User: A lone cysteine sits amid leucines and basic side chains on a mostly helical face of a DUF465 domain-containing protein. What does an antibody Fv need to bind there?

Target: MDTTSPSDIALKLAELRQQHRALDERIAQLAANAGDELEAKRLKRRKLQLKDCIARLESLLIPDEPA

Starting Fv: VH: QVQLQQSGPRLVRPSQTLSLTCAISGDSISKEFVYWSWIRQSPSRGLEWLGRTFYVVVAVDDYAVSVKSRITVNPDTSRNQFTLQLNSVTPEDTALYYCARTGEGPYSVDNGFAYWGQGTLVTVSS VL: QSALTQPASVSGSPGQSITISCTGTSSGGVDMDFVSWYQQHPDKAPKVLLYEVSTRPSGVSSRFSGSKSGNTASLTISGLQAEDQADYHCSSEASVTEEVFGGGTKLTVL

This is the structural model for those sequences.
Amino acid sequence: MDTTSPSDIALKLAELRQQHRALDERIAQLAANAGDELEAKRLKRRKLQLKDCIARLESLLIPDEPA
Amino acid sequence: QVQLQQSGPRLVRPSQTLSLTCAISGDSISKEFVYWSWIRQSPSRGLEWLGRTFYVVVAVDDYAVSVKSRITVNPDTSRNQFTLQLNSVTPEDTALYYCARTGEGPYSVDNGFAYWGQGTLVTVSS
Amino acid sequence: QSALTQPASVSGSPGQSITISCTGTSSGGVDMDFVSWYQQHPDKAPKVLLYEVSTRPSGVSSRFSGSKSGNTASLTISGLQAEDQADYHCSSEASVTEEVFGGGTKLTVL
């Protein structure tokens, strides 16, 4: 049974959104410096995974809302 | 050191539910962004990823399209284990079942399925 | 069919180098930049050899190397040894939420 409180979910969302912004900055730095294309691809993939998790947690905070 | 120990029955009758358990030592099932998967292997289909569970404050599950109508993967934090339930089995579900671990979050290096259980051969037969 | 295609078998002699391919189908949507490779001896669980195309975990021999060109990833085994006789599997992501394996390749060392 999942008993995690809405405030715990909200706190985690703030952390994940911060991590998402940090990934954006890191990806931009790699692009500006002709960085490793594989490293940039890896970070973009992780950003998509993080976005998916953020979306799933957001859905838990909005009861009775349309999808 | 992470170790995965499997348990469960070796014979299941058609139409019943296949249930397997993977007990974890050396790591916590609730460690965030660590993916705990079930994978099976048969001569006709090779290795087949079935689904996973992982935590991001709450448990999140993903399932292969081919089985998602019949599968549930459940974490159990109190026993530090996770289970596979596959409903309505047929002889085509006969396979060697593995649990496996990968991932450590969006910033972590994904090292593939680096940890595997020992495997459980499950036969579905009358 | 699998979204990842491997040859059913390959063979080589001790000391040779061999290559096993893993090709993503155009309709499969598989991201070939995140291919992993596994070695599996009879009656054993798979063991990861490479992840993210070419990264070798600690403890894996440098005789195993990986590369990618276009939609094909390759595992190369140099200095082939008898104990390399095994099945080899590739895997990658079909989506953010789904993993997929290739059909496997049986390597015979002659």

Reply: Every structure and binding effect discussed here is predicted by computation, and none is measured in a laboratory. Numbering runs sequentially along each chain, without an antibody scheme. Binder residues carry VH or VL, and unlabelled ones, such as that cysteine, Cys53, are the target's.

User: VH Phe33, in CDR-H1, rests against Leu16 and Cys53. Does F33W make the association less stable?

Reply: No, the predicted association becomes far more stable, and this mutant is now the current lead. The tryptophan lies against Leu50 and Cys53, while VH Val56 takes up Leu16. The larger ring probably fills this hydrophobic patch better.

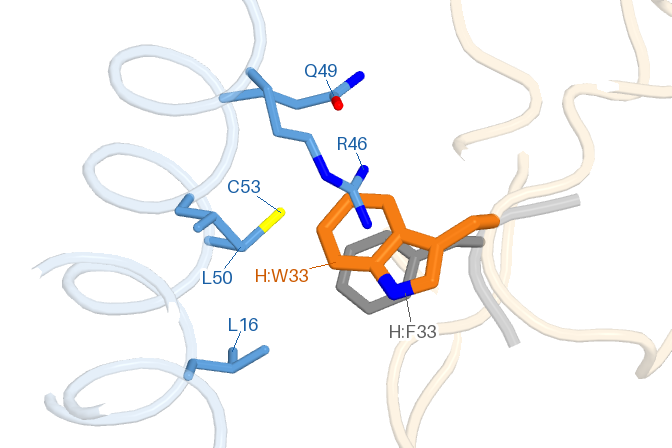
VH F33W is shown with the old side chain gray, the new one orange, and target Leu16, Arg46, Gln49, Leu50 and Cys53 blue. Here and below, any dashes link polar atoms that lie close in one sampled model; the text counts only contacts that most of the models share.

User: In that lead, VH Tyr107 of CDR-H3 leans on Arg46. Is Y107K an upgrade?

Reply: No, it is predicted to be a large downgrade. The lysine leaves Arg46 and only grazes Arg42. A flexible cation may settle poorly among these arginines, though the contacts alone do not explain so large a loss.

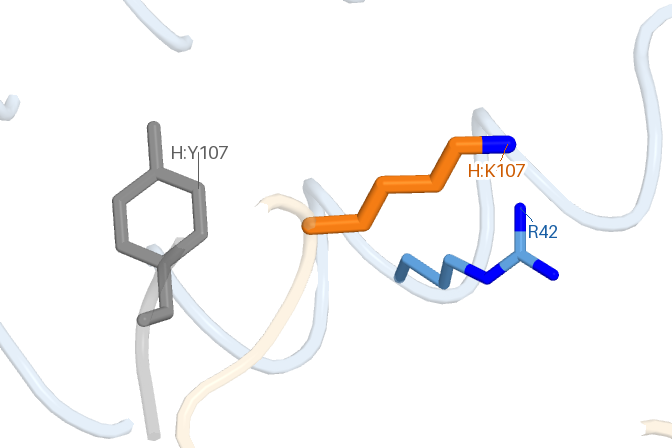
VH Y107K appears near target Arg42, with the old binder laid onto the new pose.

User: VH Trp33 covers Leu50 and Cys53. Which binds more strongly, W33E or the current lead?

Reply: The lead, by a wide predicted margin. Glutamate forms a salt bridge with Arg46 but gives up the tryptophan's packing. An ion pair apparently cannot replace nonpolar cover here, even on so basic a target.

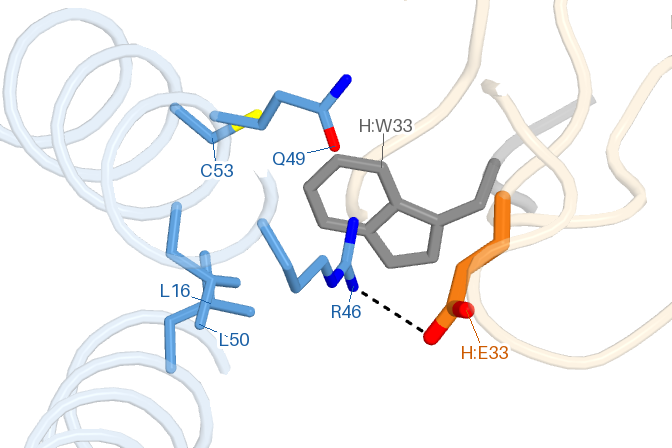
VH W33E is drawn with target Leu16, Arg46, Gln49, Leu50 and Cys53.

User: VH Val60, in CDR-H2, touches Arg56. What's the likely effect of V60F?

Reply: Likely a gain in binding, and the substitution joins VH F33W in the current lead. The modelled phenylalanine keeps Arg56 and extends to Leu57 and Leu60. It seems to bury a greasy stretch of helix that valine is too short to reach.

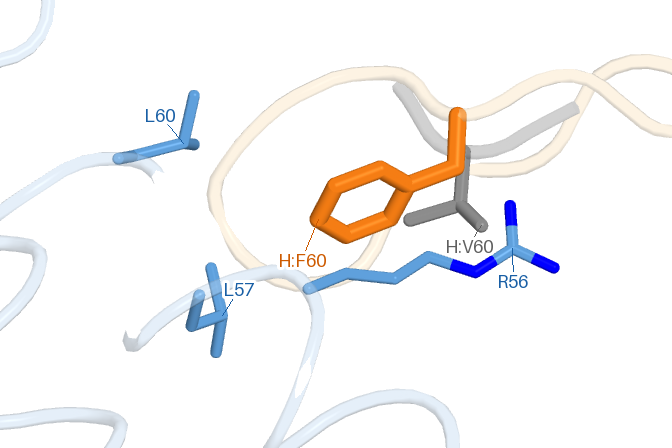
VH V60F is shown beside target Arg56, Leu57 and Leu60.

User: VH Tyr107 now hydrogen-bonds to Gln19 as well as touching Arg46. Is binding preserved in the Y107Q mutant?

Reply: Yes, predicted binding is essentially preserved, and the lead stays as it is. Glutamine makes no lasting contact with the target, which suggests that the tyrosine's contacts are dispensable. Losing the ring is therefore unlikely to be the whole problem with lysine.

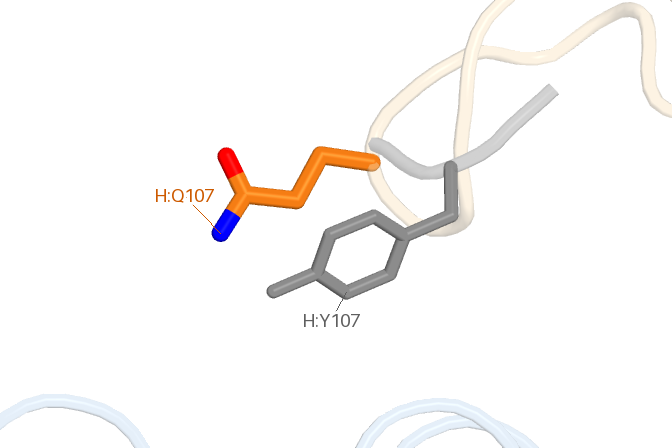
VH Y107Q is shown with the old binder laid onto the new pose and no target residue near enough to draw.

User: VH Glu32, in CDR-H1, has a salt bridge with Lys12. Does E32Y destabilize the complex?

Reply: No, computed stability is about the same, so the lead keeps glutamate. Tyrosine only brushes Lys12 and Leu16. Nearby, VH Trp33 gains Leu16 and VH Val56 gains Cys53, while VH Phe54 loses Cys53. The salt bridge may be worth little, or such shifts may offset its loss.

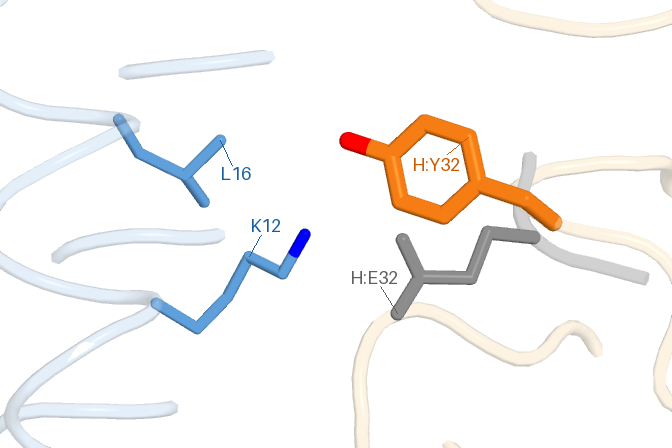
VH E32Y appears with target Lys12 and Leu16.

User: Consider VH Y107R with VL F34W, V96I and T97R. VH Tyr107 contacts Gln19 and Arg46, and VL Phe34 in CDR-L1 lies on Arg42 and Arg45. In CDR-L3, VL Val96 meets Gln49 and Asp52, while VL Thr97 skims Asp52 and Arg56. Is the set an upgrade?

Reply: Yes, a predicted upgrade, and all four enter the current lead. VH Arg107 lies along Arg46 and hydrogen-bonds to Gln49. VL Trp34 adds Lys41, VL Ile96 touches Leu48 and Gln49, and VL Arg97 forms a salt bridge with Asp52 while resting on Arg56. The new pairing and packing may outweigh placing arginines beside like charges, but this mutant cannot apportion the credit.

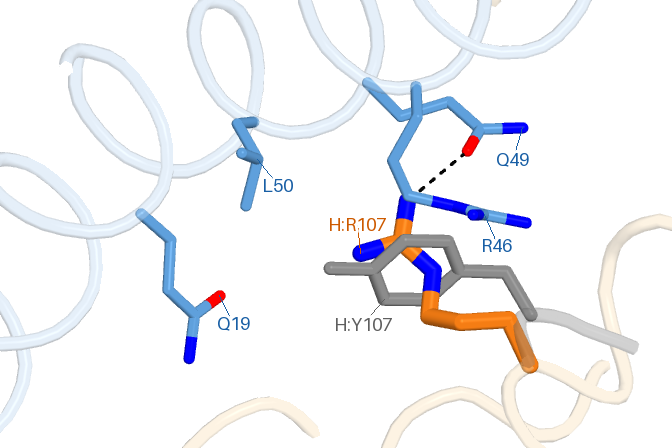
VH Y107R is drawn with target Gln19, Arg46, Gln49 and Leu50.

User: Take VH A59F and R107Y with VL W34F and E93S. VH Ala59 in CDR-H2 has no regular partner, and VH Arg107 contacts Arg46 and Gln49. VL Trp34 spans Lys41, Arg42 and Arg45, and VL Glu93 in CDR-L3 pairs with Arg45. Which binds more strongly, mutant or lead?

Reply: Neither; they look equivalent in the predictions, so the lead stands. VH Phe59 finds no partner either, and VH Tyr107 rests on Arg42, Leu43 and Arg46. VL Phe34 covers what tryptophan does, and VL Ser93 hydrogen-bonds to Arg45. These may be roughly even exchanges.

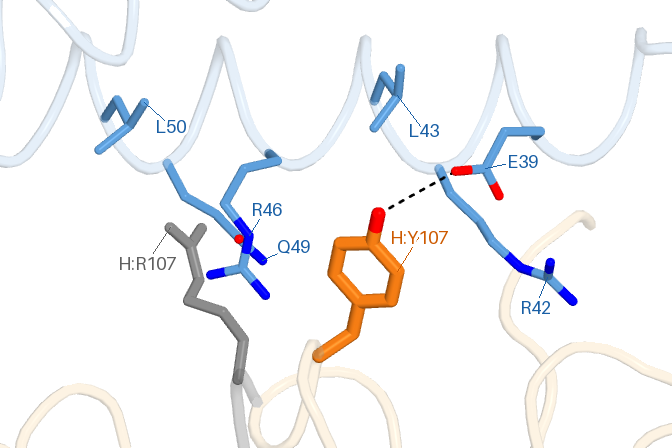
VH R107Y is shown among target residues including Arg42, Leu43, Arg46 and Gln49.

User: What's the likely effect of VL W34Q alone, replacing the ring that spans Lys41, Arg42 and Arg45?

Reply: Likely no real change in predicted binding, and tryptophan stays. Glutamine retains only Arg45, while hydrogen bonds elsewhere rearrange, including a new one from VH Tyr35 to Gln49. A ring seems optional at this position.

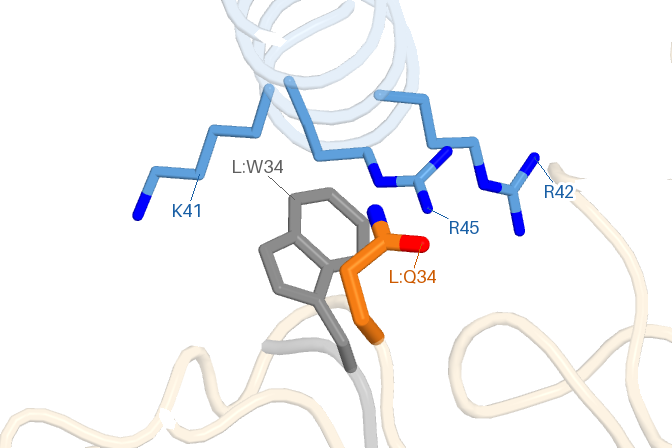
VL W34Q appears beside target Lys41, Arg42 and Arg45.

User: Now combine VL W34Q and E93Q with VH F60M and R107W. Besides that ring, this replaces the VL Glu93 bridge to Arg45, VH Phe60 on Arg56, Leu57 and Leu60, and VH Arg107 on Arg46 and Gln49. Is binding preserved?

Reply: Yes, essentially preserved in the model, with no change of lead. VH Met60 lies on Cys53, Arg56 and Leu57, and VH Trp107 keeps the arginine's partners and adds Leu50. VL Gln34 touches Arg45, which VL Gln93 hardly reaches. Methionine may be an adequate hydrophobic stand-in, although gains and losses could be cancelling.

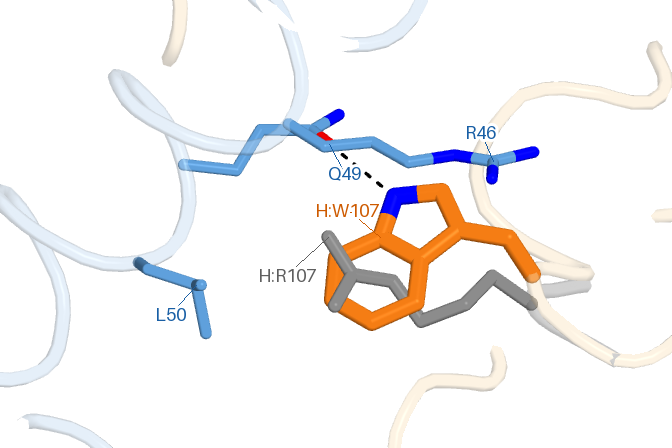
VH R107W is drawn with target Arg46, Gln49 and Leu50.

User: What about VH W33Y, F54Q and R107D with VL D33E? VH Trp33 sits on Gln49, Leu50 and Cys53, VH Phe54 in CDR-H2 on Cys53 and Arg56, and VH Arg107 by Arg46 and Gln49. VL Asp33 in CDR-L1 pairs with Lys41. Is the association less stable?

Reply: Yes, it is predicted to be less stable, and none is kept. VH Tyr33 trades its packing for a hydrogen bond to Gln19, and VH Gln54 scarcely meets Cys53. VH Asp107 pairs with Arg26 but approaches acidic Glu39, while VL Glu33 keeps the Lys41 bridge. Thinner cover around Cys53 is a plausible cause, though no substitution is isolated.

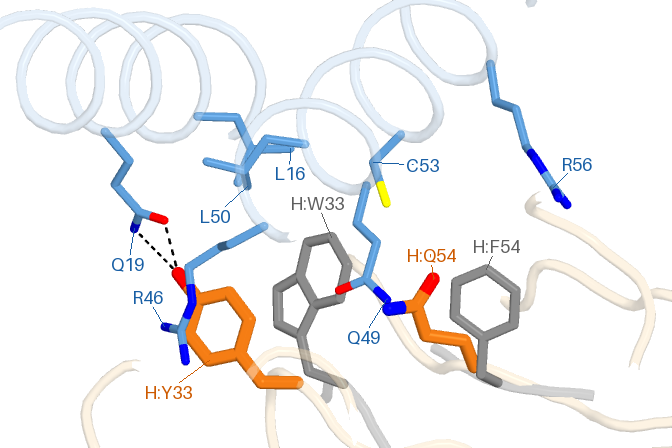
VH W33Y and F54Q are shown with target residues including Gln19, Leu50, Cys53 and Arg56.

User: Another mutant has VH F54Q, R107N and D110E with VL W34D. VH Asp110, in CDR-H3, bridges Arg45 and Arg46 and hydrogen-bonds to Gln49. VH Phe54, VH Arg107 and VL Trp34 have the contacts already described. An upgrade?

Reply: No, a steep predicted downgrade. VH Glu110 holds no stable contact despite keeping its charge. VH Gln54 and VH Asn107 only graze Cys53 and Arg46 respectively, while VL Asp34 gains a salt bridge to Arg45. The short aspartate in VH may fit its arginines especially well, but the lost packing could matter too.

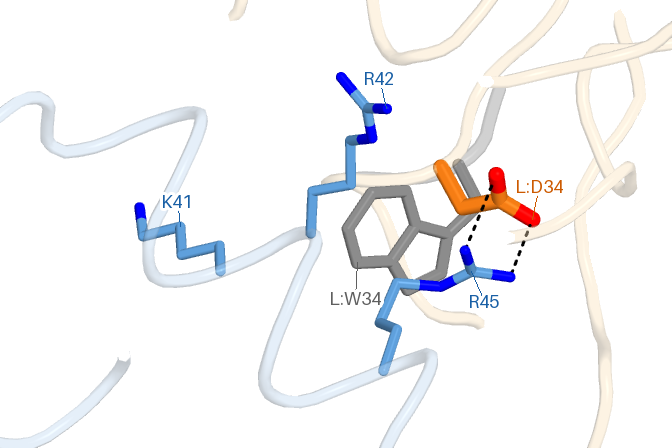
VL W34D appears with target Lys41, Arg42 and Arg45.

User: Rank VH R107Y with VL W34F, E93S and I96V against the current lead. There, VL Ile96 touches Leu48 and Gln49, VH Arg107 meets Arg46 and Gln49, and VL Trp34 and VL Glu93 converge on Arg45. Which binds more strongly?

Reply: Neither is predicted to have the edge, so the lead holds. VH Tyr107 hydrogen-bonds to Glu39 and lies on Arg42, Leu43 and Arg46. VL Phe34 keeps the ring contacts, and VL Val96 meets Gln49 and Asp52. Arg45 gains a hydrogen bond from VL Ser93 and a salt bridge from VL Asp31, which may make up for the missing glutamate.

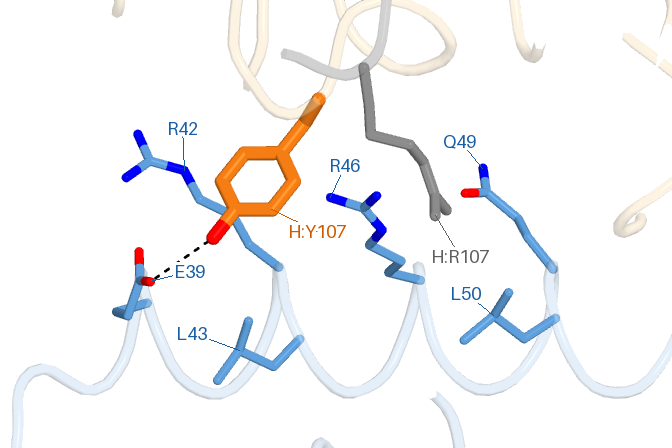
VH R107Y is drawn among target residues including Glu39, Arg42, Leu43 and Arg46.

User: VL W34E puts an acid where tryptophan meets Lys41, Arg42 and Arg45. What's the likely effect?

Reply: No real change in binding is expected, and it is not adopted. Glutamate rests against Arg45 without forming a salt bridge, much as glutamine does. Opposite charge nearby does not seem enough to bring a gain.

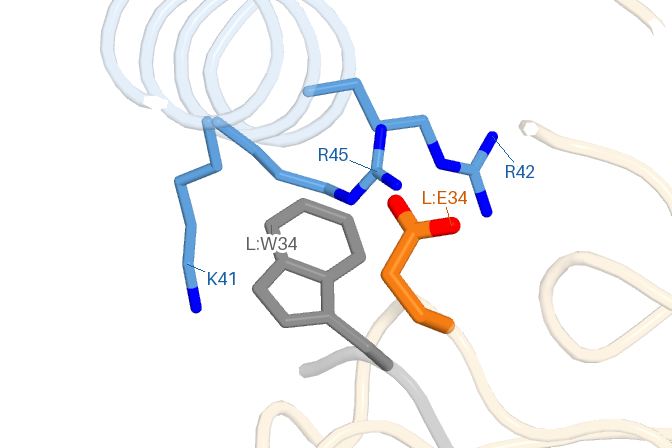
VL W34E is shown beside target Lys41, Arg42 and Arg45.

User: VH Phe54 lies against Cys53 and Arg56. Is binding preserved with F54W?

Reply: Yes, computed binding is essentially preserved, and phenylalanine stays. Tryptophan has the same partners, while VH Val56 gains Cys53 and VH Phe60 loses Leu60. The bigger ring appears to find no useful extra surface.

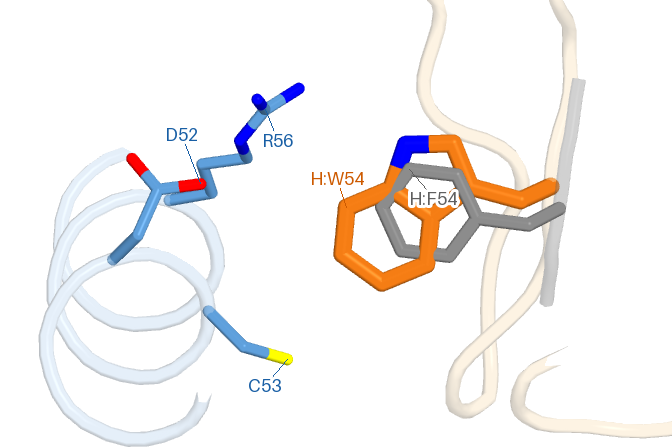
VH F54W appears with target Asp52, Cys53 and Arg56.

User: VL Arg97 pairs with Asp52 and lies against the like-charged Arg56. Does R97Y make the association less stable?

Reply: Yes, the modelled association becomes less stable, so arginine stays. Tyrosine touches and hydrogen-bonds to Asp52, but the salt bridge and Arg56 contact are gone. This suggests that pairing with Asp52 is worth the nearby repulsion, although some VH contacts also lapse.

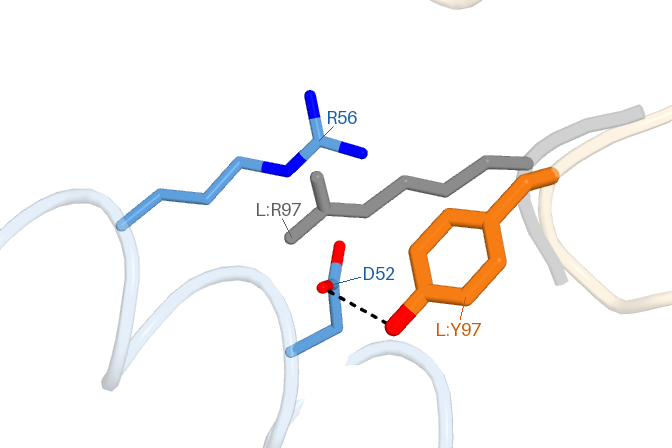
VL R97Y is drawn with target Asp52 and Arg56.

User: Which design ranks best overall?

Reply: The one carrying VH F33W, V60F and Y107R with VL F34W, V96I and T97R. It is predicted to bind far better than the start, and its interface is modelled with confidence.

Its sequence: VH: QVQLQQSGPRLVRPSQTLSLTCAISGDSISKEWVYWSWIRQSPSRGLEWLGRTFYVVVAFDDYAVSVKSRITVNPDTSRNQFTLQLNSVTPEDTALYYCARTGEGPRSVDNGFAYWGQGTLVTVSS VL: QSALTQPASVSGSPGQSITISCTGTSSGGVDMDWVSWYQQHPDKAPKVLLYEVSTRPSGVSSRFSGSKSGNTASLTISGLQAEDQADYHCSSEASIREEVFGGGTKLTVL

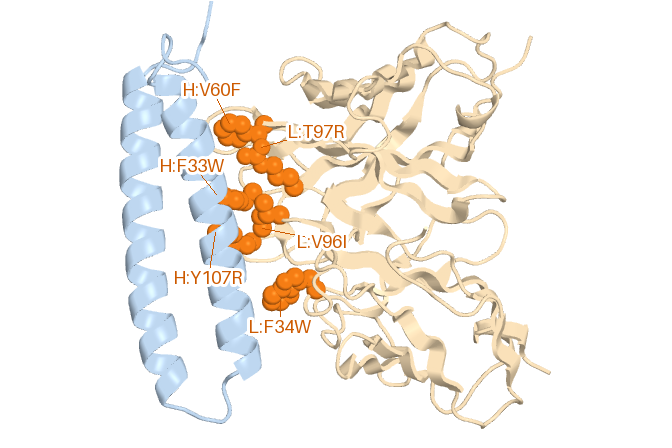
The whole final complex is shown with the target pale blue, the binder pale orange, and side chains that differ from the start as orange spheres.

User: So what does this target want from a binder?

Reply: The predictions favor hydrophobic cover around Cys53, with tryptophan at VH 33 against Leu50 and a long nonpolar side chain such as phenylalanine at VH 60 reaching Leu57. They also favor arginine at VL 97, opposite Asp52. An aromatic ring at VH 54 and aspartate at VH 110, facing Arg45 and Arg46, look worth keeping, though the cost of losing them is seen only in combined mutants.

VL 34 accepts aromatic, polar or acidic side chains, and VH 107 tolerates several kinds. The salt bridges from VH 32 and VL 93 appear replaceable. The predictions argue against lysine at VH 107 and against trading the packing at VH 33 for a charged contact, however basic the surrounding surface looks.